Designing a minibinder against a hemerythrin-like protein

The starting design is an 84-residue minibinder that lays its second and third helices across a helical face of its target, a hemerythrin-like domain-containing protein from Rhodospirillales.

Target sequence: MAFIQWDKSFSVGTTALDADHRRLIEILNRIYDSWQIDPSKVELDQLFDELLDYTDGHFNREESKLAARDYADLAAHHAQHERLREMVMAFRARHLAGNKPDALTEDMAKFLKTWLMDHILVEDMKYKSLFTAQP

Starting binder sequence: SLSPKERLRRLYARVAGDPEMRRLNAIALREFGSLERQYAAARRRRGSPAARARMRSLRRQMESLFRIFLRPAQEALERQRRAQ

In silico complex, binder last:
């Protein structure tokens, strides 16, 4: 069973952002599975690089779409994004500095799972009507 | 008793001579502060099942965050003890 299972309850009303969320979930699932089955320093370094790169791209795309629609809580939403980015960067730096898969990988994956699911299902859902309100 | 944030703050004070530990402590304090504010906001709406679910999720995030920041500080303390 996948670490995180995307379904339609995660939809935020736009195909582009839903695809972004599914991609982030896929990357997290690969990090968790790599750790559980046979952790590799090289593979996990690559997966954390993908996570950081895709997170940056997704946050920029999401915030641009929200700004274009004058979303009232954009600043608070952006602040949540910046805090997560800082966490991922710090952990990635620790992982890169070591010679083996970092012992915190599982805890970080579990934190990111809960954070991402909560962020999508609670925070991102607040803007869903901006994309679905008009026929 | 002491909150996870305060326990970490006290632990990191013991390793504050290490610049990397100072950087990690700053990140931890900001993250716990943010999660605590979100928890307080959800608590004000605790009659809602969604708010209660949010509170549970935020507690789990704070538990994970505590473990994530505890280990580096413990490692730093152990290095200090070996140097004595």
């Amino acid at each position: 069973m996948a670490f995180i299972q995307w379904d339609k309850s995660f939809s935020v009303g736009t195909t582009a952002l839903d695809a972004d969320h599914r991609r982030l979930i896929e990357i997290l699932n690969r990090i968790y599975d790599s750790w559980q089955i046979d952790p590799s320093k090289v593979e996990l370094d690559q997966l954390f690089d993908e996570l950081l790169d895709y997170t940056d791209g997704h946050f920029n795309r999401e915030e641009s779409k929200l700004a274009a629609r004058d979303y009232a809580d954009l600043a608070a939403h952006h602040a949540q994004h910046e805090r997560l980015r800082e966490m991922v960067m710090a952990f990635r730096a620790r992982h890169l500095a070591g010679n083996k898969p970092d012992a915190l990988t599982e805890d970080m994956a579990k934190f990111l799972k809960t954070w991402l699911m909560d962020h999508i299902l609670v925070e991102d859902m607040k803007y869903k009507s901006l994309f679905t309100a008009q026929p | 008793s002491l909150s996870p944030k305060e326990r970490l703050r006290r632990l990191y004070a013991r390793v504050a001579g290490d610049p990397e530990m100072r950087r990690l402590n700053a990140i931890a304090l900001r993250e716990f502060g943010s999660l605590e504010r979100q928890y307080a906001a959800a608590r004000r709406r605790r009659g809602s099942p969604a708010a209660r679910a949010r509170m549970r999720s935020l507690r789990r995030q704070m538990e994970s965050l505590f473990r994530i920041f505890l280990r580096p500080a413990q490692e730093a303390l152990e290095r200090q003890r070996r140097a004595q």

All structures and outcomes here are computed, so each comparison rests on a predicted interface and none on a measurement.

Helix 3 supplies the middle of the interface, where binder Gln61, Ser64, Leu65, Ile68 and Phe69 cover a largely nonpolar patch around target Met87, Met108 and Phe111. Charges surround this patch: binder Arg54 pairs with target Asp118 and Glu123, binder Arg67 with target Asp107, and binder Glu75 with target Arg94. From helix 2, binder Ile27, Arg30, Glu31 and Ser34 meet target Arg83, Glu86 and Met87. Every substitution is made in the binder, on the best design so far, called the current lead.

1. With asparagine in place of Gln61 and aspartate in place of Glu75, the target is predicted to be engaged worse than by the starting design. Each side chain keeps its functional group but loses a methylene. Asn61 still reaches target Phe111 and Thr114 but falls short of Trp115, and Asp75 loses the salt bridge to target Arg94. Reach probably matters at one or both positions, and neither substitution is kept.

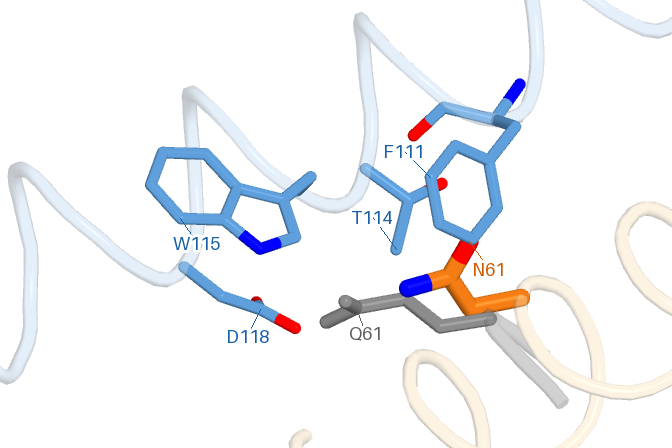
Asparagine (orange) in place of Gln61 (gray), with target Phe111, Thr114, Trp115 and Asp118 in blue. Here and below, any dashes link polar atoms that lie close in one sampled model; a bond that most other predictions lack is treated as absent in the text.

2. Under the substitutions of glutamine in place of Ile27 and lysine in place of Arg54, predicted affinity for the target goes down sharply. Ile27 rests against target Glu86 in the lead, while Arg54 bridges target Asp118 and Glu123. Lysine keeps the charge but lacks the broad guanidinium group suited to spanning carboxylates. That may contribute, though this design cannot be placed reliably enough to show new contacts.

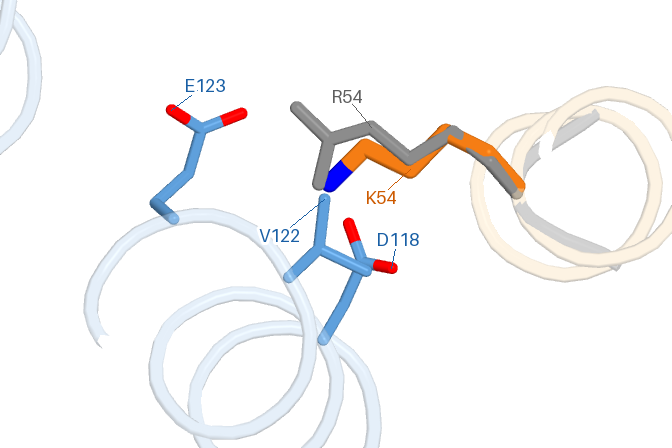
Lysine in place of Arg54, laid onto the earlier pose beside target Asp118, Val122 and Glu123.

3. If the binder is given histidine in place of Ser57 and aspartate in place of Pro72, it is expected to bind the target far worse. In the lead, Ser57 only grazes target Thr114 and Asp118, and Pro72 lies against target Leu104. A carboxylate would be a poor partner for that leucine, but the new binding geometry is uncertain and the histidine may share the blame.

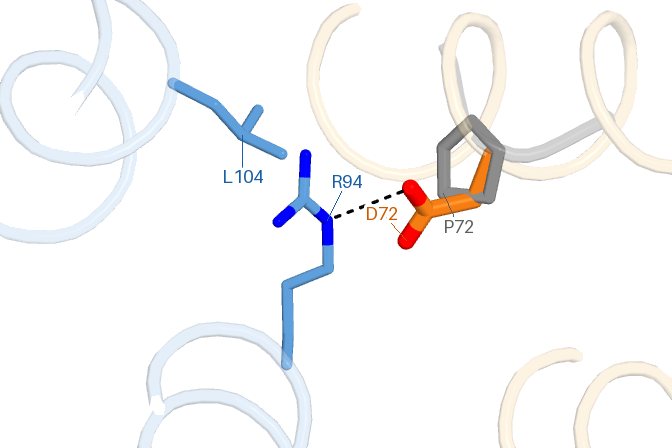
Aspartate in place of Pro72, with target Arg94 and Leu104.

4. Following the introduction of histidine in place of Ile27 and lysine in place of Arg54, the modelled complex is much less stable. Again no dependable arrangement emerges. The lysine is shared with design 2, which casts suspicion on losing arginine beside target Asp118 and Glu123. Both designs also make position 27 polar, however, so the causes remain entangled.

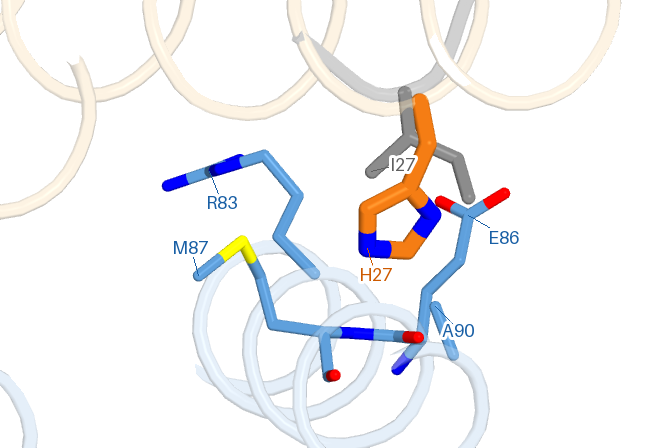
Histidine in place of Ile27, laid onto the earlier pose beside target Arg83, Glu86, Met87 and Ala90.

5. Predicted affinity after putting glutamate in place of Ile68 and leucine in place of Glu75 is reduced. The binder adopts a different pose. Where Ile68 sits among target Asp107, Met108 and Phe111, Glu68 instead meets target Ala16 and Lys65, and Leu75 has no lasting partner to replace target Arg94. A negative charge plausibly fits badly in the original nonpolar and acidic surroundings.

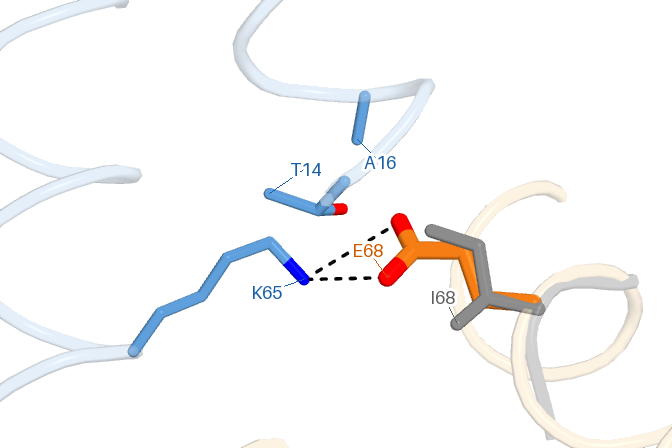
Glutamate in place of Ile68 near target Thr14, Ala16 and Lys65, with the old binder laid onto the new pose.

6. With glutamine in place of Glu75, the target is predicted to be engaged far worse than by the current lead. Glutamine is about the same size as glutamate but neutral, so this lone substitution suggests that the charge pairing with target Arg94 matters in the starting design. The new complex is too uncertain to confirm that explanation.

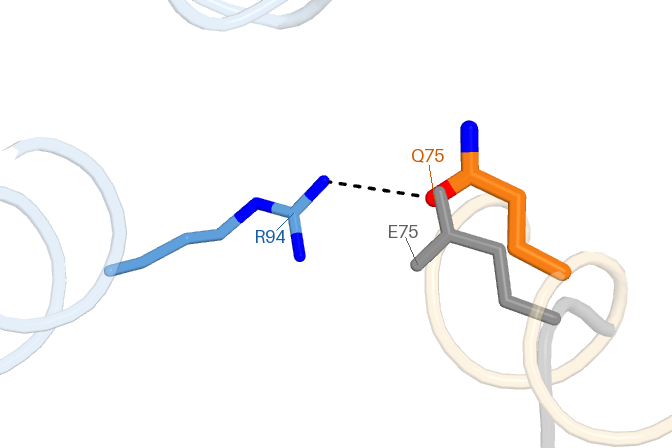
Glutamine in place of Glu75, with target Arg94.

7. Under the substitutions of leucine in place of Ile27 and tryptophan in place of Pro72, computed affinity goes up. Leu27 keeps the contact with target Glu86 and adds Met87. Whereas proline touches target Leu104, the broad indole spreads over target Ala90, Phe91 and Arg94. The added packing seems to outweigh a lost contact between binder Ile68 and target Phe111, though neither substitution can be credited alone. Both enter the current lead.

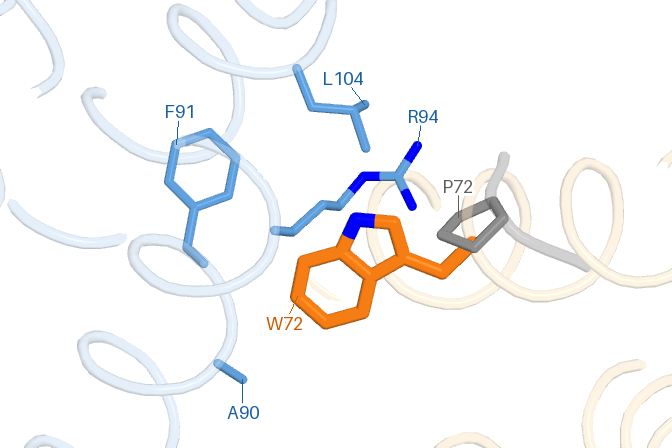
Tryptophan in place of Pro72, with target Ala90, Phe91, Arg94 and Leu104.

8. If the binder is given leucine in place of Glu36, it is expected to bind much worse. Neither side chain makes a persistent contact with the target, and the only gain is a hydrogen bond from binder Ser57 to target Asp118. The contacts do not explain this result. Glu36 stays.

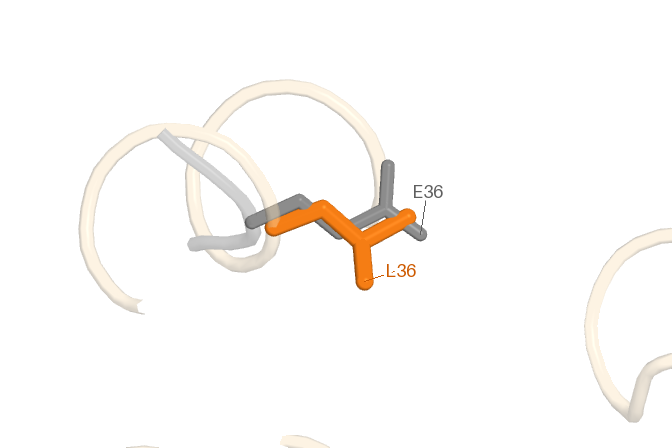
Leucine in place of Glu36, with no target residue near enough to draw.

9. Following the introduction of methionine in place of Glu31, the modelled complex is more stable. Glutamate forms a salt bridge with target Arg83 and touches Met87. Methionine lies against both and extends to target Phe111, suggesting that a flexible nonpolar chain suits this edge of the central patch. Elsewhere, binder Glu20 gains a salt bridge to target Arg94, and binder Ser34 loses its hydrogen bond to target Arg83. Met31 joins Leu27 and Trp72 in the current lead.

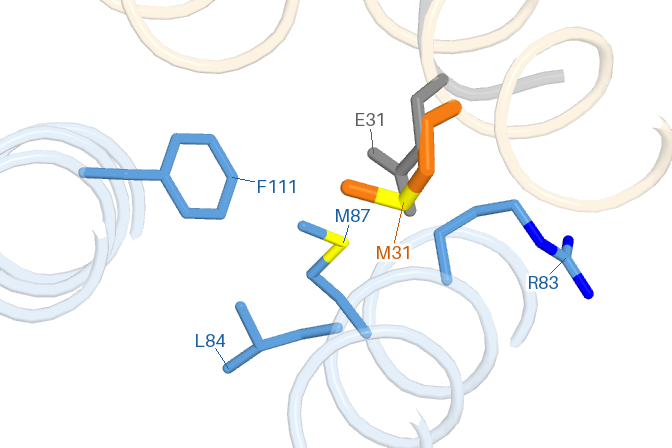
Methionine in place of Glu31, with target Arg83, Leu84, Met87 and Phe111.

10. Computed affinity after putting leucine in place of Met62 and phenylalanine in place of Trp72 is reduced. Position 62 has no regular target partner before or after. In the current lead, Trp72 touches target Met87, Phe91, Arg94 and Leu104, and the smaller ring exchanges Met87 for Ala90. The bridge from binder Glu20 to target Arg94 also disappears. Ring size may be responsible, but an effect of Leu62 cannot be excluded.

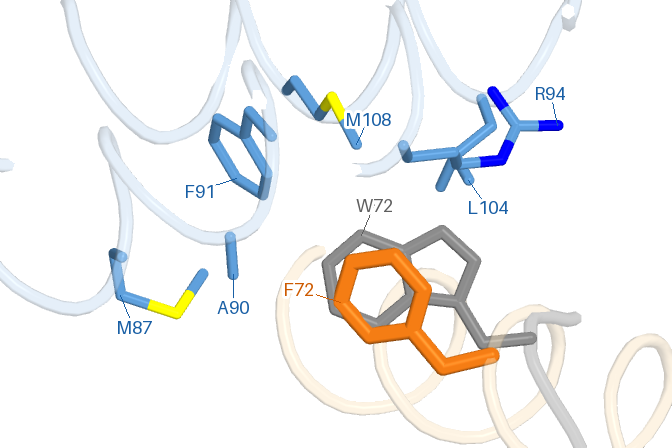
Phenylalanine in place of Trp72, with target Met87, Ala90, Phe91, Arg94 and Leu104.

11. With leucine in place of Trp72, the target is predicted to be engaged worse than by the current lead. Leucine loses target Met87 and Phe91 and only brushes Arg94, Leu104 and Met108. Since this is the sole substitution, it suggests that hydrophobic character is not enough here without the size to span the site.

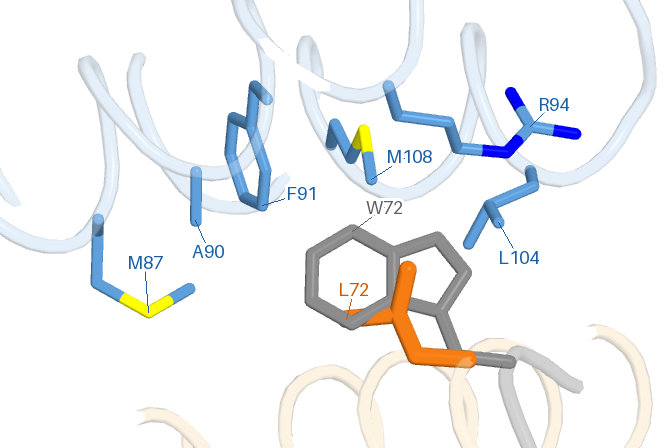
Leucine in place of Trp72, with target Met87, Phe91, Arg94, Leu104 and Met108.

12. Under the substitution of lysine in place of Gln38, predicted affinity holds about steady. Glutamine skims target Gln80, Asp118 and Glu123, while lysine makes a hydrogen bond to Gln80. Such a bond at the rim may gain little because water competes for both partners. The lead keeps Gln38.

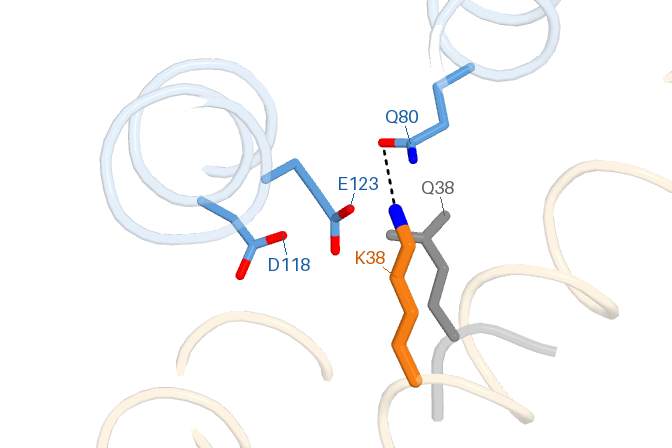
Lysine in place of Gln38, with target Gln80, Asp118 and Glu123.

13. If the binder is given valine in place of Leu27 and valine in place of Ile68, it is expected to bind about as well. Val27 retains target Glu86 and Met87. Val68 keeps target Asp107 and Met108, giving up Met87 but finding Phe91 and Leu104. The packing appears to adjust around this smaller nonpolar pair, and the lead is unchanged.

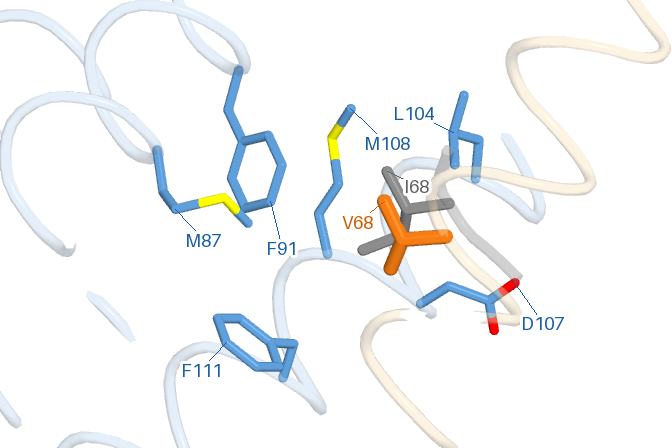
Valine in place of Ile68, with target Met87, Phe91, Leu104, Asp107 and Met108.

14. Following the introduction of alanine in place of Ser34 and glutamate in place of Arg67, the modelled complex is less stable. Alanine retains little of serine's contact with target Arg83. Arg67 only just reaches target Asp107 in the current lead, and Glu67 has no consistent partner. Lost packing or an acid near that aspartate could explain the decline, which occurs even though binder Arg71 now pairs with target Asp107.

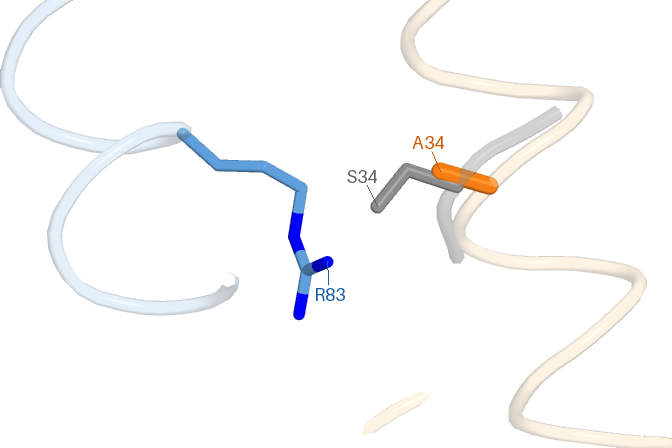
Alanine in place of Ser34 near target Arg83, with the old binder laid onto the new pose.

15. Predicted affinity after putting phenylalanine in place of Leu27 and leucine in place of Arg30 is greatly reduced. Phe27 meets the same target residues as leucine, Glu86 and Met87. Leu30 removes a repulsion with target Arg83, but also gives up the packing there and the salt bridge to target Glu86. Losing that bridge is a plausible cause, although the bulkier ring may contribute.

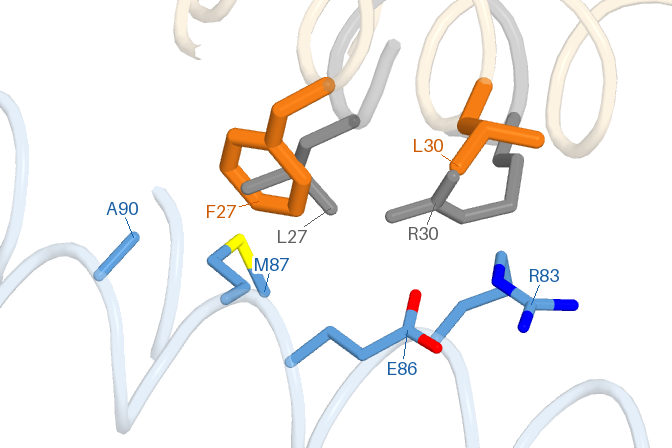
Phenylalanine in place of Leu27 and leucine in place of Arg30, with target Arg83, Glu86, Met87 and Ala90.

16. With methionine in place of Ser57 and leucine in place of Phe69, the target is predicted to be engaged worse than by the current lead. Met57 settles against target Asp118, which serine hardly reaches, but Leu69 loses the ring's contact with target Met87. This looks like a poor exchange of aromatic packing in the middle for nonpolar contact with a charged group.

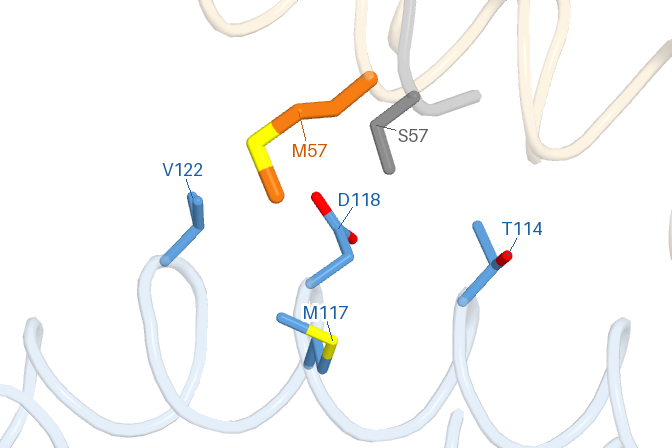
Methionine in place of Ser57, with target Thr114, Met117, Asp118 and Val122.

17. Under the substitution of isoleucine in place of Trp72, computed affinity goes down steeply. Isoleucine loses target Met87 and Phe91 and makes only glancing contact with Arg94 and Leu104. Like leucine, it seems too small. Its beta branch is also less suited to a helix, which may account for the larger loss.

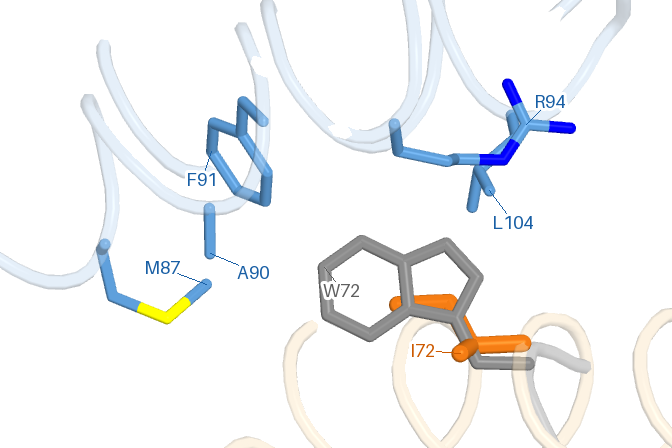
Isoleucine in place of Trp72, with target Met87, Ala90, Phe91, Arg94 and Leu104.

18. If the binder is given methionine in place of Trp72, it is expected to bind worse. Of the indole's partners, only target Phe91 remains, so a long flexible chain apparently cannot stand in for a wide ring. As with every other replacement of Trp72, the salt bridge from binder Glu20 to target Arg94 is lost too.

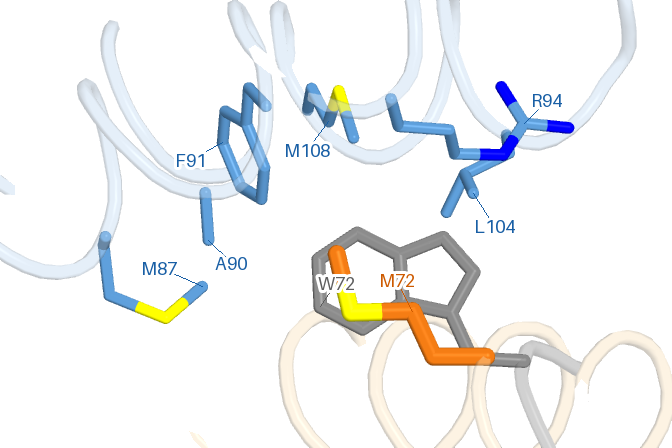
Methionine in place of Trp72, with target Met87, Phe91, Arg94 and Leu104.

19. Following the introduction of tyrosine in place of Glu20 and isoleucine in place of Arg71, the modelled complex is less stable. Ile71 preserves the contact with target Leu104, but Tyr20 trades the salt bridge to target Arg94 for faint contact with Ala90 and Ala93. Binder Glu75 also comes near the like charge of target Asp102. Poorer electrostatics, from either substitution, is a reasonable inference.

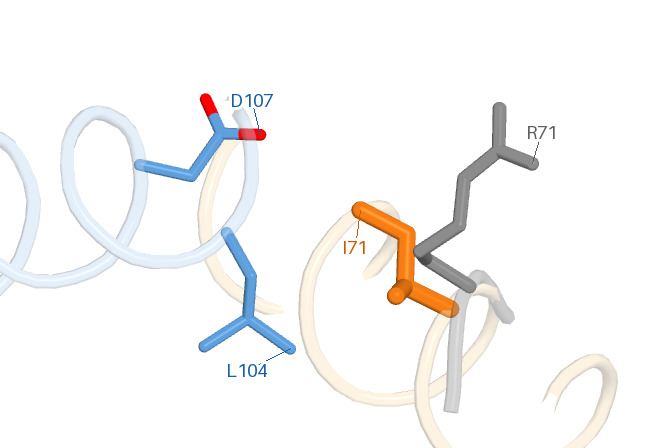
Isoleucine in place of Arg71, with target Leu104 and Asp107.

The best design overall is design 9, with leucine in place of Ile27, methionine in place of Glu31 and tryptophan in place of Pro72. Its interface is modelled with confidence, and it is predicted to bind far better than the starting design.

Final binder sequence: SLSPKERLRRLYARVAGDPEMRRLNALALRMFGSLERQYAAARRRRGSPAARARMRSLRRQMESLFRIFLRWAQEALERQRRAQ

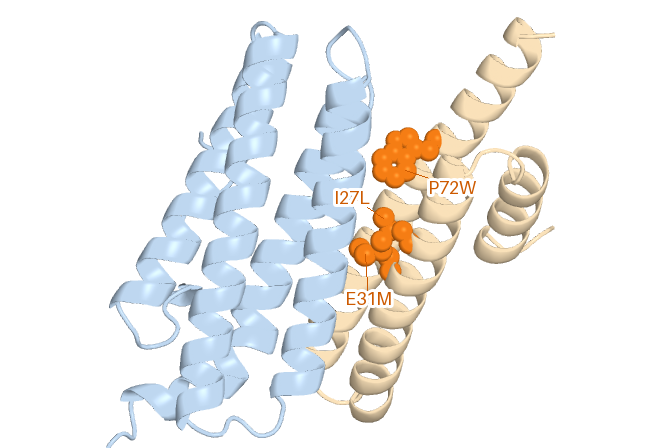
The whole final complex, with the target pale blue, the binder pale orange and the side chains that differ from the start as orange spheres.

The predictions favor a binder that covers the target's nonpolar patch of Met87, Phe91, Leu104, Met108 and Phe111. The clearest preferences are for methionine over glutamate at binder position 31, and for tryptophan over smaller nonpolar side chains at 72. Binder Gln61, Ser64, Leu65 and Phe69 complete the packing, along with aliphatic residues at 27 and 68, where a pair of valines is tolerated.

Around the patch, the predictions favor complementary charges: binder Glu20 and Glu75 for target Arg94, binder Arg30 for target Glu86, and binder Arg54 for target Asp118 and Glu123. Of these, only Glu75 is tested alone. They disfavor shrinking Trp72, neutralizing Glu75 and, for reasons the contacts leave open, leucine in place of Glu36. Paired substitutions also caution against shortening Gln61 or Phe69, removing the surrounding salt bridges, and putting an acid at binder position 68 or 72.